The target was a DUF306 domain-containing protein from Zhouia, and the sequence used may represent just one domain of it. Its binding site included the stretch from Y41 to I47, which runs from a strand into a loop, and a neighboring patch from M130 to E134, where the acidic loop residues D131 and D132 lie between hydrophobic M130 and I133. K115, on a helix, and E117, on a strand, added further charges.

Target sequence: MKNQIFICTLILFTAVSCKSSKNSISKDIDKLEGATWELVYLTGPRISFEGLFPKERPTLIFNLEENSIGGSTSCNAYSSKITIEGNKISINDPIATMRFCEGGGEQAFTKLFSKIESYKVMNETLSFYMDDIELMRFKKQ

The starting design, an 84-residue minibinder: PNTAEAIVRAPLPPGEKLDPDKEVKFENQDYELRPENVRQEGDVLVARVIAEGDAEDGTLPVNVFYWVNGKERGKRLEVPFKAQ

In silico complex, binder last:
């Protein structure tokens, strides 16, 4: 009986089948839900963050099943429809409750929604951008 | 009160022209920025920018908001200002 049977040519294409970086963007979207994001930075001309938000800071919570965000403007509850594609995001003008609010912080926060074009998320930080300008930054919880 | 000033040069995408009737805005969180002589030289937006208040020598982050083809765009720069 002959012991030479078959060279199963194990194809050495253990090709690292693409360390393609496109998966990093899909993983980032998974980091968005399950947290309350608290605003810690807002762009604007000579802005005092503590002056805009003397009591409470705006918050943001994602609901990706409903393609929406919501939270507090620091004064009113709000919600907005969103569209996310990769690292791109668009945010519709918010629907909000109508309490009177001092200091202009609510308006400063909500007026930027239409300028937001993209996001970056790192463990504890969510940022929104127009081109390379950081418009907003949030910390988790 | 002292001021500081800089020449801001913001690269534009090649071939794009600033919309002639749209304001270019310059923003910093610590100082009010007042632009002068805002213009386009080739593919670069150029302005003299004055930081008002008690500004000192130093590099300031500057957000530049401008308009091309009816769309607002933005550029963030680190700009060296010199006290006057």
């Amino acid at each position: 009986m002959k012991n030479q049977i078959f060279i199963c040519t194990l194809i050495l294409f253990t090709a690292v089948s693409c360390k393609s970086s496109k998966n990093s963007i899909s993983k980032d979207i998974d980091k968005l839900e399950g947290a309350t994001w608290e605003l810690v930075y807002l762009t604007g001309p000579r802005i005092s963050f503590e002056g805009l938000f003397p009591k409470e800071r705006p918050t943001l919570i994602f609901n990706l099943e409903e393609n929406s965000i919501g939270g507090s403007t620091s004064c009113n509850a709000y919600s907005s429809k969103i569209t996310i594609e990769g690292n791109k995001i668009s945010i519709n003008d918010p629907i909000a409750t109508m309490r009177f609010c001092e200091g202009g912080g609510e308006q400063a926060f909500t007026k930027l929604f239409s300028k937001i074009e993209s996001y970056k998320v790192m463990n504890e930080t969510l940022s929104f951008y127009m081109d390379d300008i950081e418009l907003m930054r949030f910390k988790k919880q | 009160p002292n001021t500081a000033e800089a020449i801001v040069r913001a690269p534009l995408p090649p071939g794009e022209k600033l919309d002639p009737d749209k304001e270019v805005k310059f923003e910093n969180q610590d100082y009010e920025l007042r632009p002068e002589n805002v213009r386009q030289e080739g593919d670069v937006l150029v302005a003299r920018v004055i930081a008002e208040g008690d500004a000192e020598d130093g590099t300031l982050p500057v957000n530049v908001f401008y308009w091309v083809n009816g769309k607002e765009r933005g550029k963030r720069l680190e700009v060296p200002f010199k006290a006057q």

All structures and binding outcomes here came from computed predictions of the interface, and none was tested by experiment. Every mutation was made in the binder.

## Trial 1: E27Y

Binder E27, on strand 2, lay against G44 and P45 in the target's loop. With tyrosine in its place, the design was predicted to bind far more weakly.

Y27 kept that packing and added a hydrogen bond to the P45 backbone. However, binder N28 lost its backbone hydrogen bond with target R46, and binder Q29 lost its hold on Y41 and L42. The ring probably displaced the adjoining binder loop.

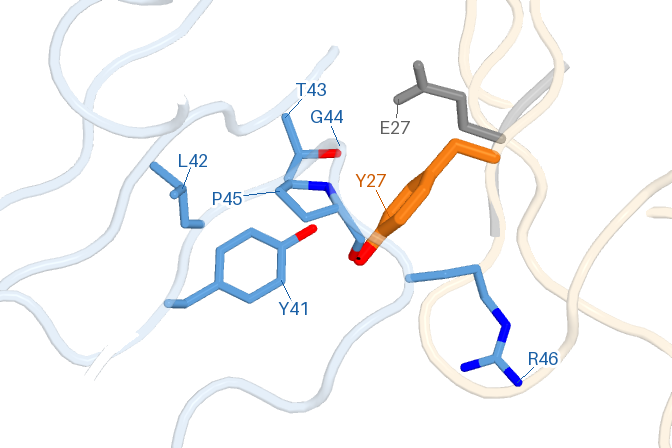
E27Y beside target Y41 to R46, with the old side chain gray, the new one orange and target residues blue. These views use one predicted model apiece and draw its polar contacts as dashes; the description keeps to bonds found in a majority of the models.

## Trial 2: R73Q

On the binder's strand 7, R73 formed a salt bridge with target D131. Changing it to glutamine was computed to be highly unfavorable.

Q73 only grazed M130 and D131, and binder Q29 lost its backbone bond with I47. A new salt bridge from binder K71 to target E117 did not compensate. This acidic patch seemed to need the positive charge at position 73.

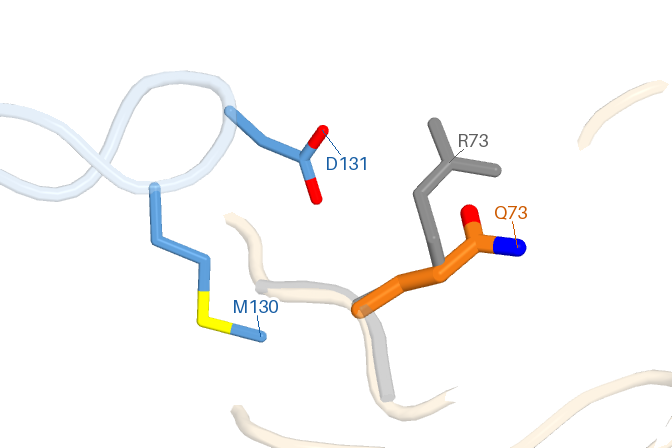
R73Q with target M130 and D131.

## Trial 3: E27P, E32Q, E72K

Binder E27 rested on target G44 and P45, E32 brushed R46, and E72, on strand 7, paired with K115 while packing against M130. The triple mutant was predicted to bind much more weakly.

No reliable binding pose emerged. Lysine could have repelled target K115, and proline could have distorted strand 2, but the effects could not be separated.

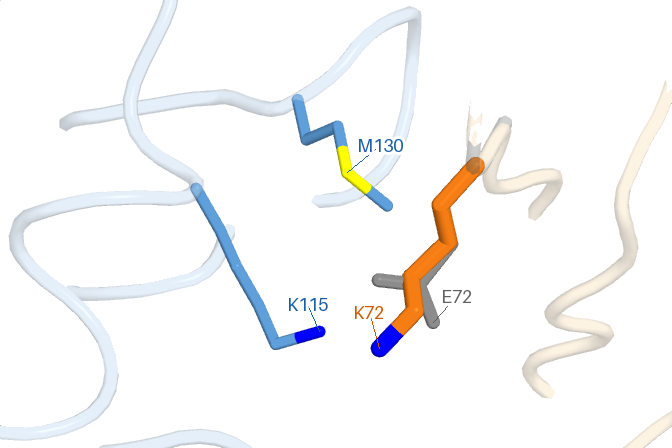
E72K, laid onto the earlier design's pose, with target K115 and M130.

## Trial 4: F65H

From strand 6, binder F65 covered the target's M130 and I133. Histidine here was computed to be unfavorable.

H65 reached I133 but not M130. Binder K71 gained a salt bridge with E117, while E27 left P45 and the backbone bonds from N28 and Q29 to R46 and I47 disappeared. A smaller, more polar ring was probably a poorer match for this hydrophobic patch.

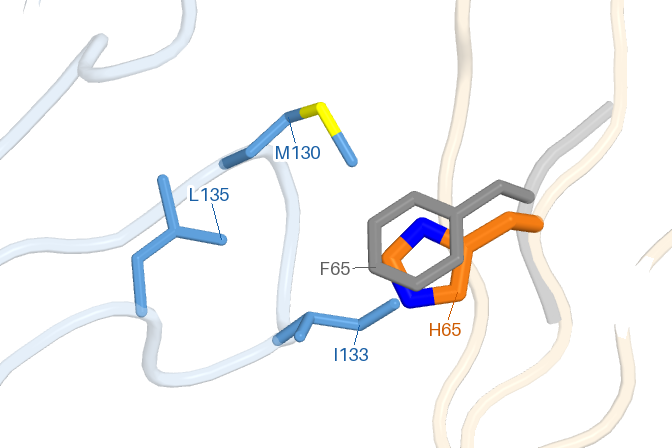
F65H with target M130, I133 and L135.

## Trial 5: Q29S, N63A, E72D

Binder Q29, in a loop, packed against target Y41 and I47 and hydrogen-bonded to the L42 and I47 backbones. N63, on strand 6, bonded to T43 and touched I133, while E72 met K115 and M130. Shortening all three gave a design predicted to bind far more weakly.

The complex could not be modelled with confidence. The side chains may have fallen short of their partners, though no single mutation could be blamed.

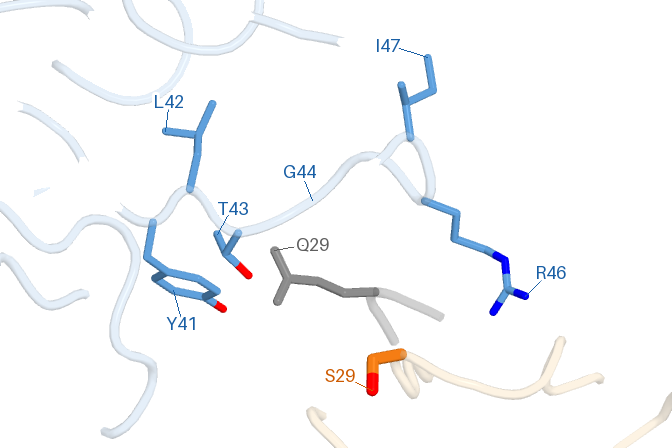
Q29S with target Y41, L42, T43, G44, R46 and I47.

## Trial 6: E32L, E72N, R73L

Binder E32 sat in a loop at the fringe of target R46, while E72 and R73 made salt bridges with K115 and D131. This combination was computed to be strongly unfavorable.

L32 packed against R46, and N72 kept M130 but offered K115 only a hydrogen bond. L73 scarcely reached the target, and binder Q29 stopped packing against Y41 and I47. Losing the charge pairs probably outweighed the added packing.

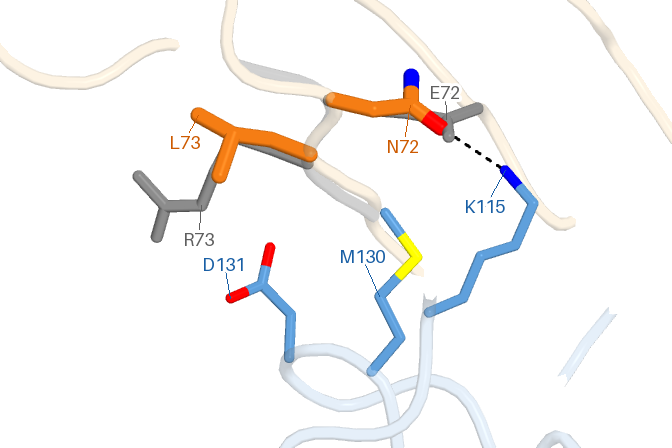
E72N and R73L with target K115, M130 and D131.

## Trial 7: E16V, E32F, P35A

Binder E16, in a loop, and P35, on strand 3, had no lasting contact with the target, and E32 only skimmed R46. The variant was predicted to bind more tightly, and it replaced the starting design as the best design so far, carrying all three mutations forward.

F32 packed against R46, while V16 and A35 still made no stable contact. Binder Q29 gained a hydrogen bond to the G44 backbone but lost its packing on I47. An aromatic ring suits arginine's flat, charged end, which made E32F a plausible contributor, although it was not tested alone.

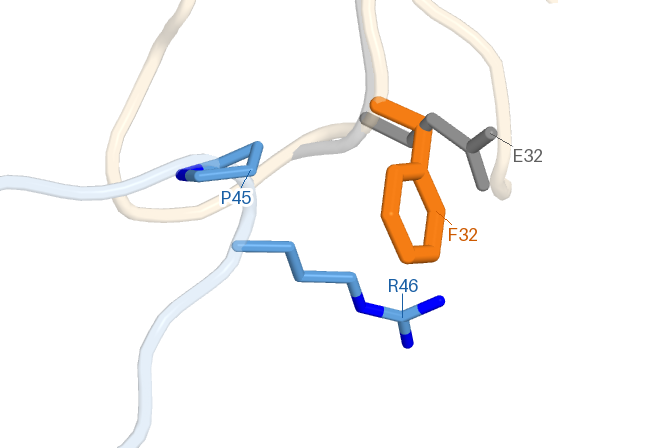
E32F with target P45 and R46.

## Trial 8: E27I

Isoleucine replaced the binder glutamate that lay against target G44 and P45. The mutation was computed to be very unfavorable.

I27 made only glancing contact with T43 and G44. Binder N28 lost its bond with R46, and Q29 its bonds with L42 and G44. A branched hydrophobic side chain apparently could not keep this segment seated.

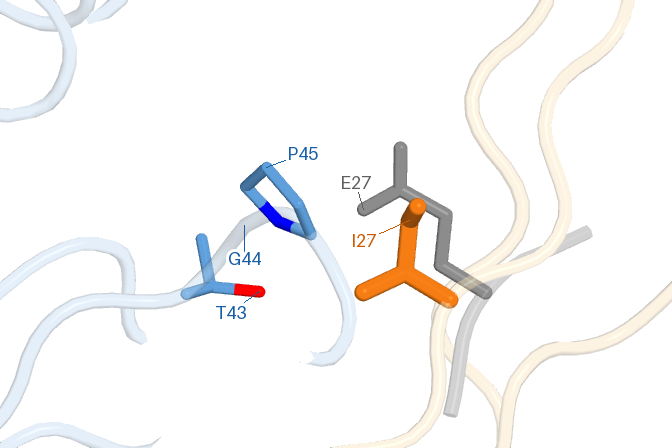
E27I with target T43, G44 and P45.

## Trial 9: Y31F, N63H, R73V

Binder Y31, in a loop, lightly touched target R46, and N63 contacted T43 and I133. In the best design so far, R73 bridged to both E117 and D131. Together, the mutations produced a design predicted to bind much more weakly.

F31 and H63 preserved their predecessors' contacts. V73 lost its salt bridges, however, and binder K75 lost its pairing with D132. Removing the arginine was the likeliest cause, in line with R73Q.

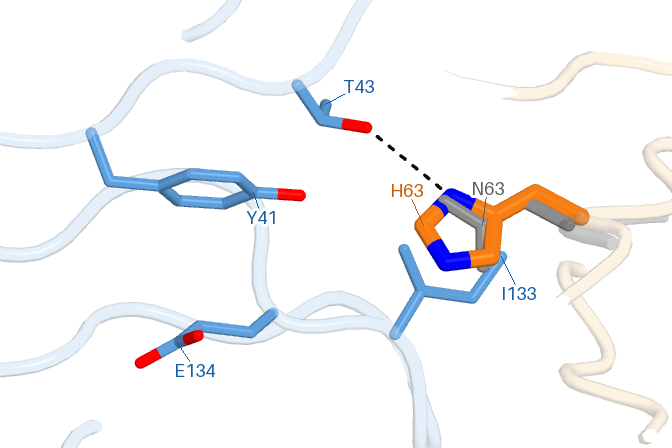
N63H with target Y41, T43, I133 and E134.

## Trial 10: D30E

The binder's loop residue D30 had only marginal contact with target R46. Lengthening it to glutamate left predicted binding about the same, and the mutation was not kept.

E30 was just as peripheral, which probably explained the tolerance. Binder E72 stopped packing against M130 at no evident cost.

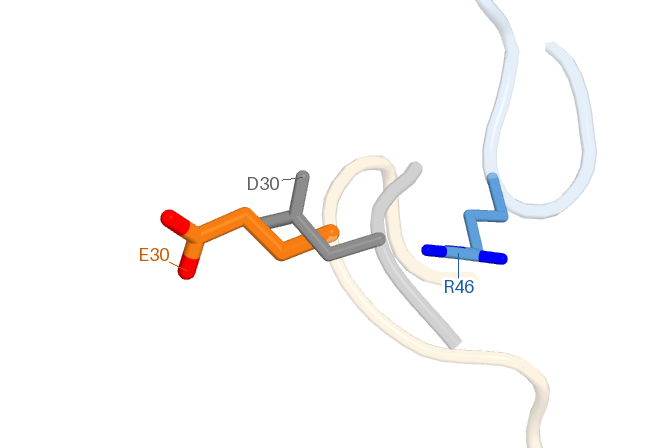
D30E with target R46.

## Trial 11: E27V, Y31Q, K75H

Binder E27 contacted target G44 and P45, Y31 grazed R46, and K75, on strand 7, formed a salt bridge with D132. The set was computed to be highly unfavorable.

V27 retained only G44, and Q31 had no consistent contact. H75 hydrogen-bonded to and packed against D132, and binder R76 gained packing on I133. The bonds from N28 and Q29 to R46, L42 and G44 vanished as they had with E27I, suggesting that position 27 was at least partly responsible.

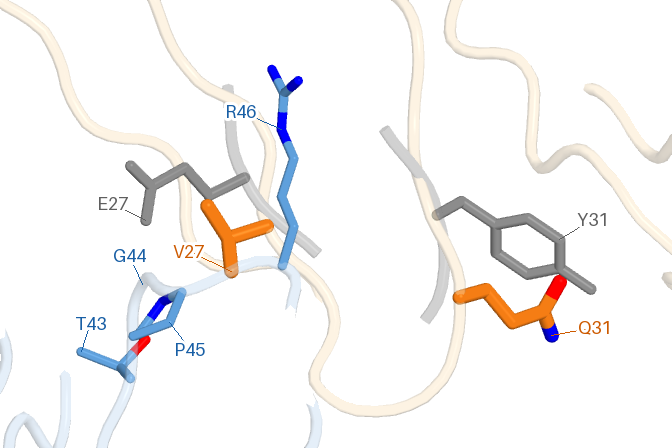
E27V and Y31Q with target T43, G44, P45 and R46.

## Trial 12: Q29G, N63S, E72W

Binder Q29 engaged target Y41, L42, G44 and I47, N63 met T43 and I133, and E72 held K115 and M130. With all three replaced, the design was predicted to bind far more weakly.

G29 came away from the target, S63 hardly touched I133, and W72 packed against K115 and M130 without a salt bridge. Binder E27 traded P45 for a hydrogen bond to T43, while N28 lost its bond to R46 and K75 its bridge to D132. The tryptophan's bulk apparently could not offset such widespread losses.

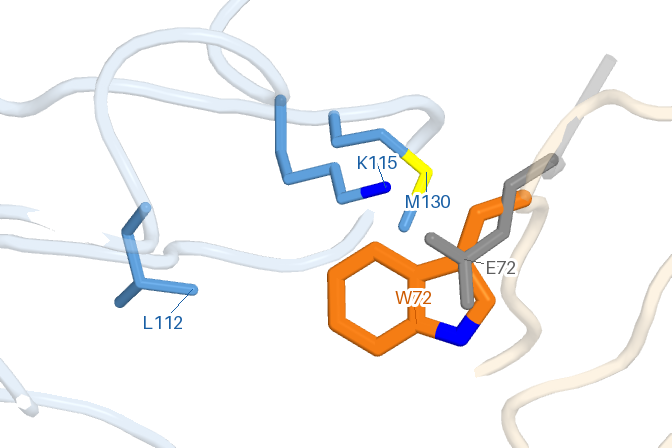
E72W with target L112, K115 and M130.

## Trial 13: F65Y, K71Y, G74W

Binder F65 packed against target M130 and I133. On strand 7, K71 brushed E117, and G74 hydrogen-bonded to D131 through its backbone. These mutations were computed to be strongly unfavorable as a group.

The prediction yielded no dependable pose. Tryptophan may have crowded the close backbone approach that glycine allowed, but either tyrosine could also have contributed.

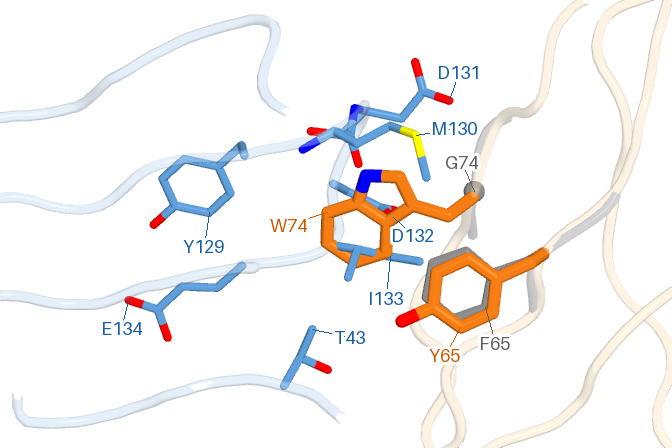
G74W and F65Y, laid onto the earlier design's pose, with target T43 and Y129 to E134.

## Trial 14: E27R

This mutation reversed the charge of binder E27, next to target G44 and P45. The result was predicted to bind much more weakly.

R27 only skimmed G44, and binder N28 and Q29 again lost their bonds to R46, L42 and G44. Glutamate's shape or charge seemed to help position this segment, though its own modest contacts did not explain the sensitivity.

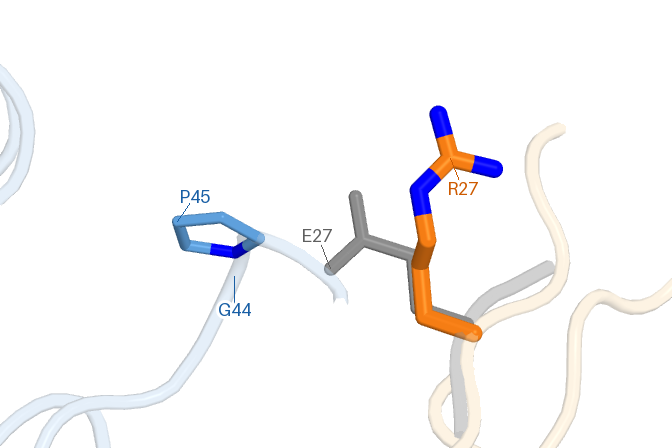
E27R with target G44 and P45.

## Trial 15: E72T

Binder E72 combined a salt bridge to target K115 with packing against M130. Threonine in this position was computed to be unfavorable.

T72 kept M130 but lost K115, with no contact changes elsewhere. This pointed to the value of an acid long enough to reach the lysine.

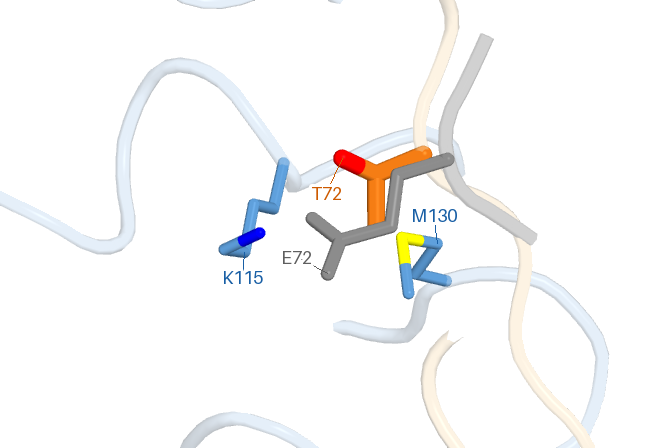
E72T with target K115 and M130.

## Trial 16: Y31W, F65W, E72N

Binder Y31 lay at the edge of target R46, F65 covered M130 and I133, and E72 contacted K115 and M130. The variant was predicted to bind far more weakly.

Its placement on the target was unresolved. Asparagine removed the charge facing K115, and the larger rings may have fitted poorly, but their shares of the loss were unknown.

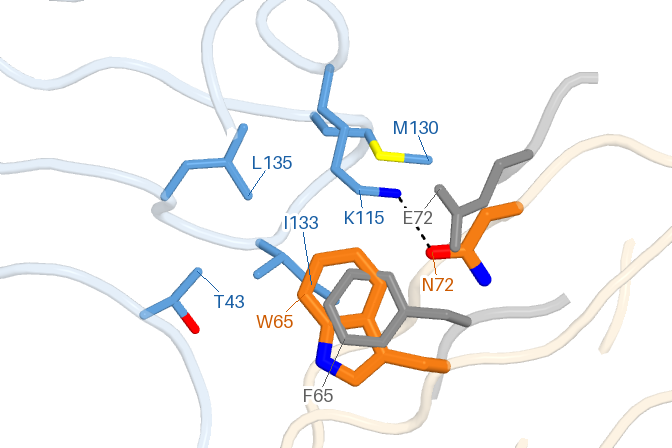
F65W and E72N with target T43, K115, M130, I133 and L135.

## Trial 17: R76F

Binder R76, on strand 7, was linked to target D132 by a backbone hydrogen bond, with no salt bridge. With phenylalanine, the design was predicted to bind more tightly and became the best design so far.

F76 kept the bond and packed against D132. Binder G74 gained a backbone bond with D132, R73 added packing on D131, and Q29 regained packing on I47 while losing its G44 bond. The arginine's charge appeared dispensable, and the ring may have helped the strand settle against the target's loop.

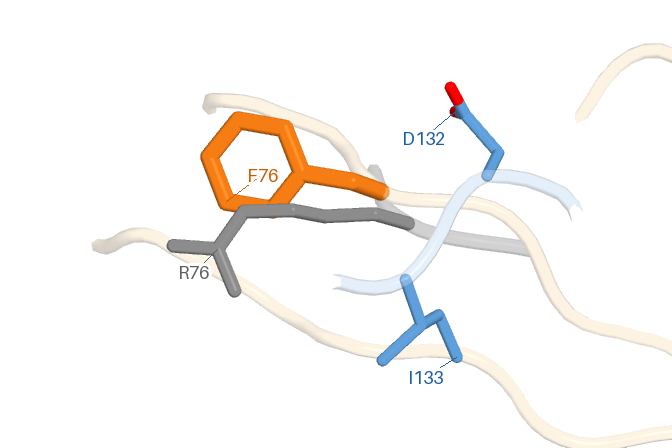
R76F with target D132 and I133.

## The resulting design

The best design overall carried E16V, E32F, P35A and R76F. It was predicted to bind more tightly than the starting design, with a confidently modelled interface.

Final sequence: PNTAEAIVRAPLPPGVKLDPDKEVKFENQDYFLRAENVRQEGDVLVARVIAEGDAEDGTLPVNVFYWVNGKERGKFLEVPFKAQ

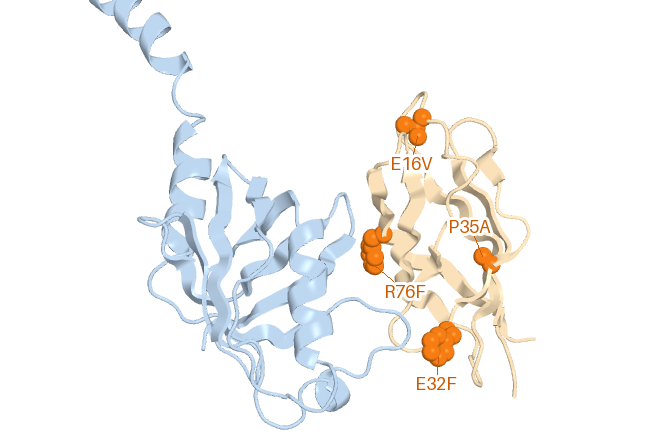
The whole final complex, with the target pale blue, the binder pale orange and side chains that differ from the start as orange spheres.

## What the target wants from a binder

Along the target's Y41 to I47 stretch, the predictions favored binder E27, with N28 and Q29 placed to hydrogen-bond to the target's backbone. F32 suited R46, though the evidence came from a combined mutation, and position 30 tolerated either acid. Binder N63 linked T43 to I133 but was never mutated alone.

At the neighboring patch, they favored phenylalanine at binder position 65 over M130 and I133, glutamate at 72 for K115, and arginine at 73 for E117 and D131. G74 and K75 held the D131 and D132 loop, where phenylalanine at 76 was preferred to arginine.

The predictions argued against replacing E27, removing the charges at 72 or 73, or putting a smaller polar ring at 65. Less certainly, they also disfavored shortening Q29 or N63 and adding bulk at 65 or 74.